# Shaping a minibinder against streptococcal RimM

The target is the 16S rRNA processing protein RimM from Streptococcus, possibly a single domain of it: MSYGDIKKELKQLCENGWDASFSYAGQNCAIFPNTSTDFLVSIGDNDYHARSYDELINLDISGKTLVEVISKSTDIQYY

The starting design is a helical minibinder of 79 residues: NSLLRFFNRRRDQLATYEDEEEKFSRLTGLAAMIRDIIGKEDPEAAERFARKVEARRPETPEELLDAIEEALLEYLASQ

In silico complex, binder last:
Amino acid sequence: MSYGDIKKELKQLCENGWDASFSYAGQNCAIFPNTSTDFLVSIGDNDYHARSYDELINLDISGKTLVEVISKSTDIQYY
Amino acid sequence: NSLLRFFNRRRDQLATYEDEEEKFSRLTGLAAMIRDIIGKEDPEAAERFARKVEARRPETPEELLDAIEEALLEYLASQ
């Protein structure tokens, strides 16, 4: 998926409150929207919090953005 | 285990949510996510997990949480 496609899907996730799961570097990962301004991102054993779409796509995950992490992930699913 | 971590994180996140109907809907999504993750390695175990949740006939978010937790713990004990 392109970065643009990933950003579009993440924007829809923020607007619709979809949960997401994906696999990254052999680890189970998830995005759990709580409210339109509260998103939990779990990457392996680490949790990250975002308060908006802009924060979400720019999260710093060990030197990578969430968009980059998802671009290198597999099995992305929405719920 | 990462599945138990996802369950605990989502349970804690939703504990402050007031809308019972939406809470129930989000928990059905969590059950589906867990089933899909199990099913990548063991489709029969995923089916057993799903049937155990449904057999409890949960009608409230608390009942659904209990059903998911029980089914998940049983799956983990069988590993």
């Amino acid at each position: 998926m392109s970065y643009g496609d990933i950003k579009k899907e993440l924007k829809q996730l923020c607007e619709n409150g979809w949960d997401a799961s994906f696999s990254y570097a052999g680890q189970n990962c998830a995005i759990f929207p709580n409210t339109s301004t509260d998103f939990l991102v779990s990457i392996g054993d680490n949790d990250y919090h975002a308060r908006s779409y802009d924060e979400l796509i720019n999260l710093d995950i060990s030197g990578k953005t969430l968009v980059e992490v998802i671009s290198k992930s597999t099995d992305i699913q929405y719920y | 285990n990462s599945l138990l971590r996802f369950f605990n994180r989502r349970r804690d996140q939703l504990a402050t949510y007031e809308d019972e109907e939406e809470k129930f809907s989000r928990l059905t999504g969590l059950a589906a996510m867990i089933r899909d993750i199990i099913g990548k390695e063991d489709p029969e175990a995923a089916e057993r997990f799903a049937r155990k949740v449904e057999a409890r006939r949960p009608e409230t978010p608390e009942e659904l949480l209990d059903a998911i937790e029980e089914a998940l713990l049983e799956y983990l004990a069988s590993q």

The site lies mostly on the target's strands and includes the aromatic F32 and Y79 and the acidic D19, D45, D47 and D75. Binder helices 1 and 2 face it. All structures and changes in binding here are computed, not measured. Each variant is built from the baseline, the best design so far. Replacements always refer to the binder.

## 1. R10F and G29W

In helix 1, R10 forms a salt bridge with target D19, touches F32 and hydrogen-bonds to the P33 backbone. G29, in helix 2, grazes target Y79. The replacements make predicted binding far weaker. No reliable pose emerges; lost charge pairing or added bulk could be responsible.

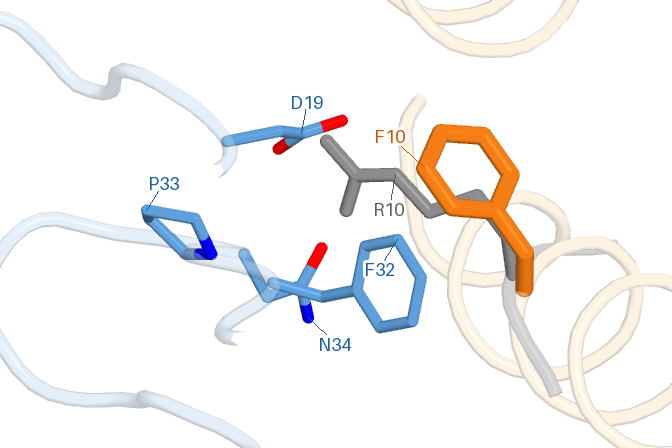
R10F overlaid on the earlier pose, with the old side chain gray, the new one orange and target D19, F32, P33 and N34 blue. These views use one predicted model apiece and draw its polar contacts as dashes; some don't hold up in repeat predictions, and the text doesn't count them.

## 2. R26D and M33I

In helix 2, R26 hydrogen-bonds to the target's P33 backbone, while M33 rests against target S21, A30, F32 and Y79. The binder bearing both replacements is predicted to fall far short of the baseline. Its placement is uncertain, so contacts cannot explain why.

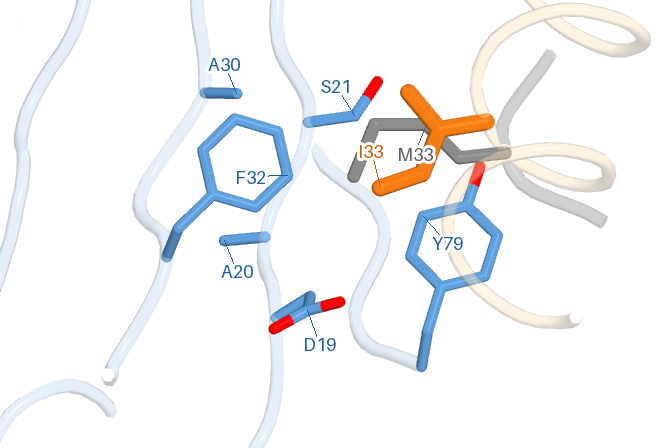
M33I near target S21, A30, F32 and Y79.

## 3. M33I and D36N

The same methionine changes alongside D36, a helix 2 residue that hydrogen-bonds to target Y79. This variant is the weaker binder in the model. N36 keeps that bond, but I33 misses target A30, and binder R5 loses its salt bridge to target D47. Branched isoleucine may lack methionine's reach.

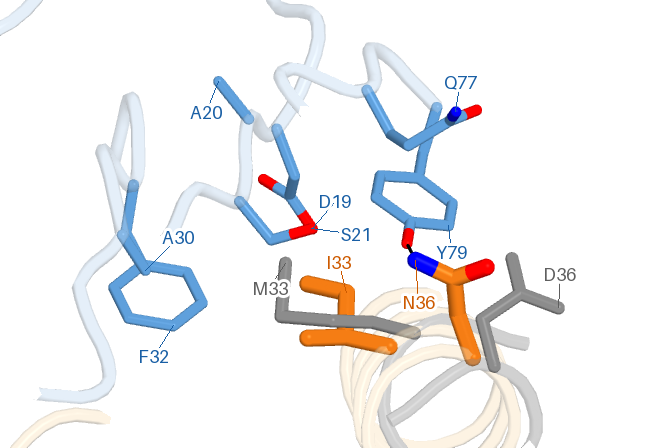
M33I and D36N near target A30, F32 and Y79.

## 4. A32E and M33N

A32, in helix 2, touches target Y79, as does its neighbour M33. Following these replacements, the modelled complex is far less stable. Both new residues touch Y79, and N33 hydrogen-bonds to target S21 but loses A30 and F32. A short polar group probably suits that nonpolar patch poorly.

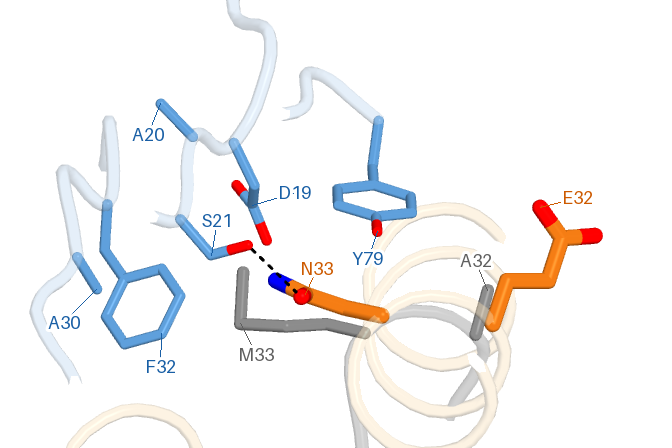
A32E and M33N near target S21, A30, F32 and Y79.

## 5. A32L and D36E

Both original residues contact target Y79. Replacing them leaves predicted binding about the same, and the starting design remains the baseline. L32 still touches Y79, while E36 lies against target Q77 and Y79 without the hydrogen bond. This edge seems to tolerate longer side chains.

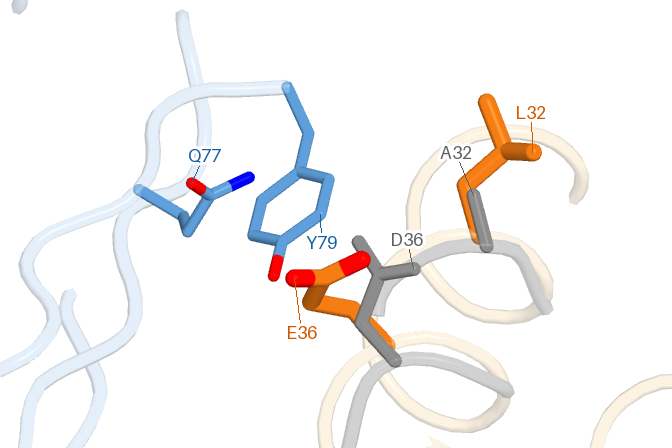
A32L and D36E near target Q77 and Y79.

## 6. R10I and R26Q

Both arginines hydrogen-bond to the target's P33 backbone, and R10 also pairs with target D19. The resulting binder is predicted to underperform the baseline by a wide margin. The pose shifts, with both new residues touching target F32. Q26 keeps its backbone bond, so the lost polar contacts at position 10 are a plausible cause.

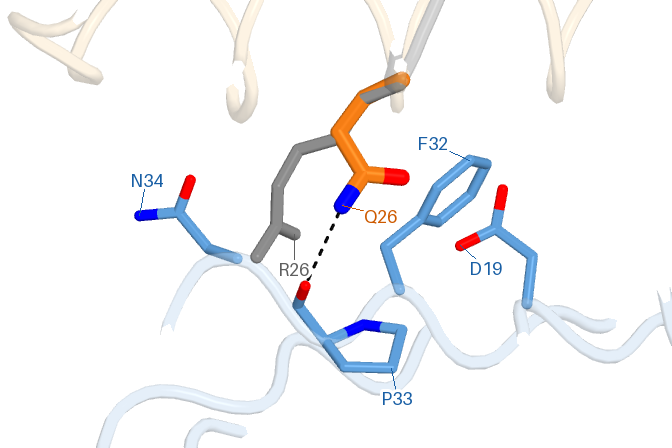
R26Q near target F32 and P33, with the old binder overlaid on the new pose.

## 7. S2D and K40W

S2, in helix 1, hydrogen-bonds to target N28; K40, in helix 2, forms a salt bridge with target D75. This variant is computed to be much the weaker binder. The new residues touch the same partners without those bonds, and D2 sits near target D45. Added repulsion and lost attraction may both contribute.

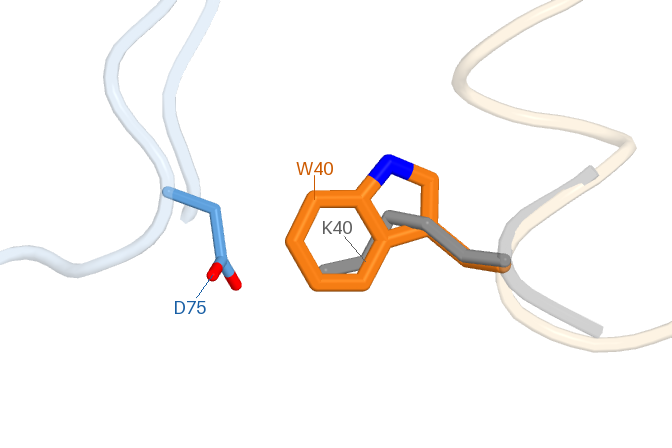
K40W near target D75.

## 8. Q13L and E18K

Q13, in helix 1, touches target F32 and N34 and hydrogen-bonds to the F32 backbone. Loop residue E18 has no lasting target contact. Following these replacements, the modelled complex is more stable, and both enter the baseline.

L13 gives up the hydrogen bond but reaches target L40 as well as F32 and N34. Binder R26 switches from target P33 to G17. Leucine may fit the nonpolar surface better, while K18 may complement the acidic target from a distance; their contributions cannot be separated.

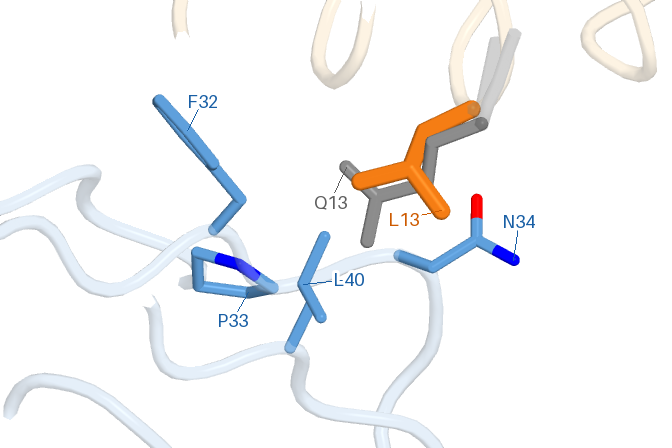
Q13L near target F32, N34 and L40.

## 9. R26M and M33L

R26 now hydrogen-bonds to the target's G17 backbone, and M33 touches target S21, F32 and Y79. The replacements make predicted binding far weaker. L33 keeps those partners, but M26 disengages, and binder L13 loses target F32 and L40. Either original residue may help seat the neighbouring helix.

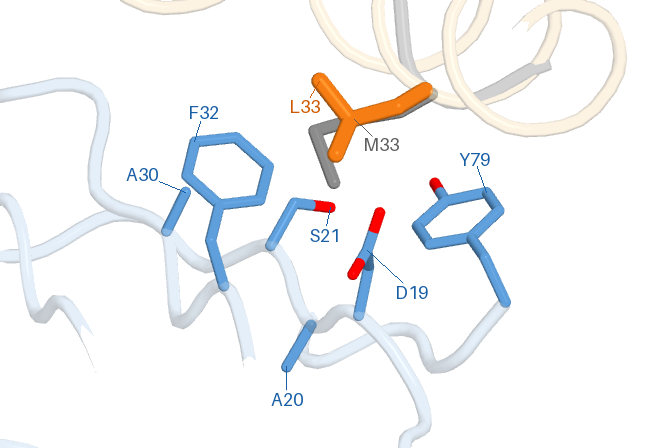
M33L near target S21, F32 and Y79.

## 10. R5E and F6Y

In helix 1, R5 pairs with target D45 and D47 and hydrogen-bonds to S42 and G44. F6 covers target N28, C29, A30 and F32. The binder bearing these replacements fares far worse than the baseline in prediction. Y6 adds backbone hydrogen bonds to target N28 and C29, but E5 loses the salt bridges and probably repels D45.

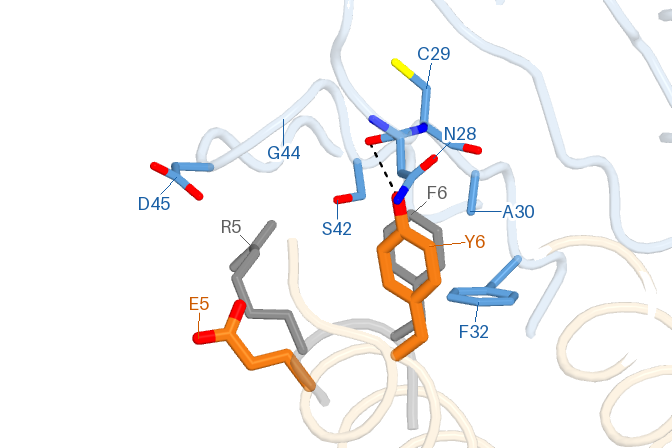
R5E and F6Y near target N28, C29 and D45.

## 11. R5Y and F6D

The same arginine and phenylalanine, facing the target's acids and its A30–F32 patch respectively, change again. This variant is predicted to be a far weaker binder. Y5 hydrogen-bonds to target D47, and D6 to target S42 while still touching F32. These bonds apparently cannot repay the lost salt bridges and aromatic packing.

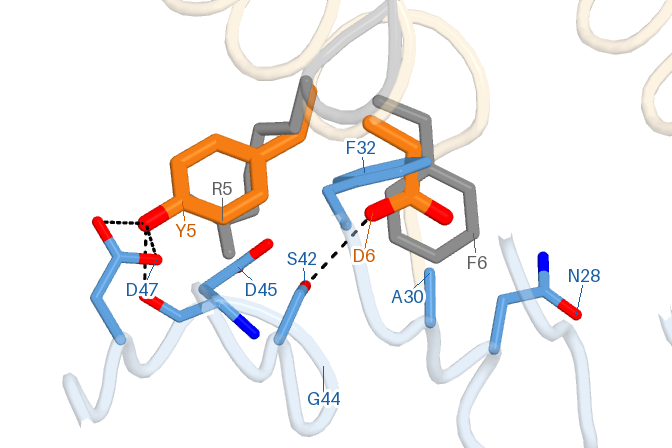
R5Y and F6D near target F32, S42, D45 and D47.

## 12. R10T and M33W

R10 pairs with target D19, while M33 spans target S21, F32 and Y79. Following their replacement, the complex is expected to be far less stable. The model finds no dependable arrangement. Threonine cannot supply the salt bridge, and tryptophan may be too large.

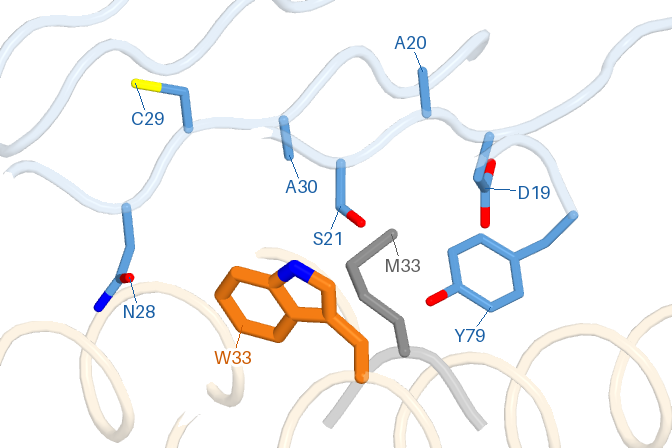
M33W near target S21, A30 and Y79.

## 13. Y17H and M33F

Loop residue Y17 touches target N34 and hydrogen-bonds to its backbone; M33 meets target F32 and Y79. The replacements make computed binding far weaker. Yet H17 adds a bond to the N34 side chain, and F33 gains target A20 and A30. Although binder R9 and K40 lose some packing, the contacts do not readily explain the drop.

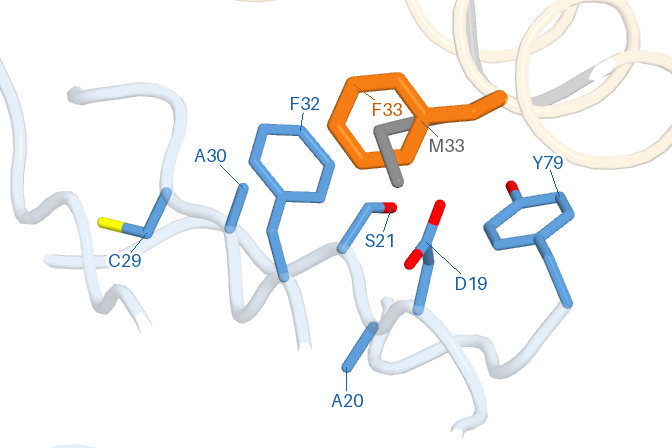
M33F near target A20, A30, F32 and Y79.

## 14. Y17L and L73E

Y17 contacts target N34, whereas L73, in helix 4, has no persistent target partner. The binder bearing this pair is predicted to outperform the baseline and takes its place.

L17 only brushes target N34 and T35. Binder T16 now hydrogen-bonds to N34, R26 returns from target G17 to P33, and M33 regains target A30. The smaller loop residue may let the interface settle, though E73 could also contribute.

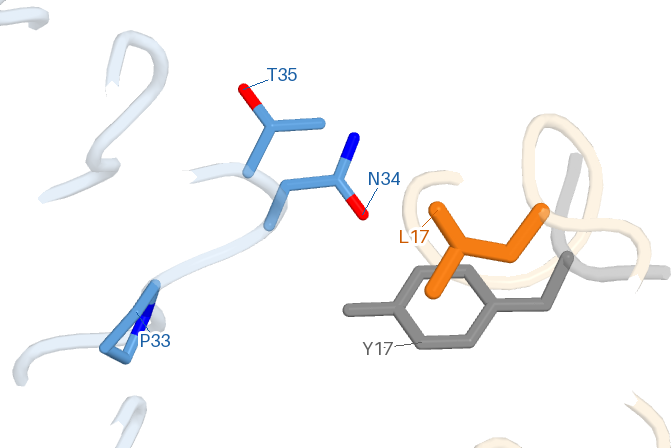
Y17L near target P33, N34 and T35.

## 15. R5D and M33W

R5 pairs with target D47, and M33 touches target S21, A30, F32 and Y79. This variant is by far the weaker binder in prediction. No trustworthy pose results, but repulsion at position 5 and crowding at 33 would fit the earlier variants.

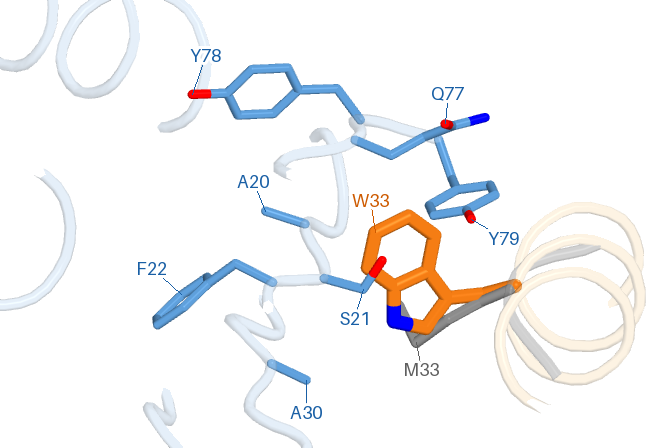
M33W overlaid on the earlier pose, near target S21, A30 and Y79.

## 16. F6Y and L17M

F6 covers target N28, C29, A30, F32 and S42, while L17 skims target N34 and T35. Following these replacements, the modelled complex is about equally stable, and the baseline stays. Y6 retains A30 and F32 and hydrogen-bonds to the N28 backbone; M17 makes no sustained contact. Tyrosine thus seems tolerable, suggesting that R5E was the main liability in variant 10.

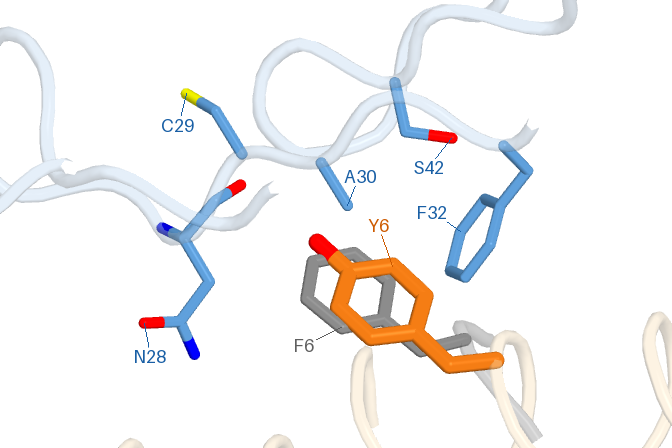
F6Y near target N28, A30 and F32.

## What the target asks of a binder

The best design carries Q13L, Y17L, E18K and L73E, and is predicted to bind far better than the start: NSLLRFFNRRRDLLATLKDEEEKFSRLTGLAAMIRDIIGKEDPEAAERFARKVEARRPETPEELLDAIEEALEEYLASQ

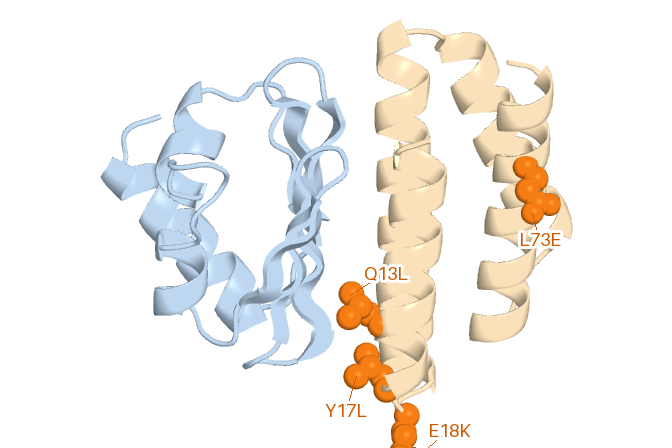
The final complex, with the target pale blue, the binder pale orange and side chains that differ from the start as orange spheres.

The predictions favor a nonpolar centre around target F32: an aromatic ring at binder position 6, leucine at 13 and flexible methionine at 33. Around it, they favor positive residues facing the target's acids, with binder R5 and R9 at D47, R10 at D19 and K40 at D75. Binder S2, T16, R26 and D36 add hydrogen bonds. Leucine or methionine serves at 17, and positions 32 and 36 appear to accept longer side chains beside target Y79.

Because replacements came in pairs, these single-position preferences are inferences. The predictions argue against removing the interface's positive charges, placing acids at binder positions 2, 5 or 6, and exchanging M33 for a branched, polar or aromatic residue.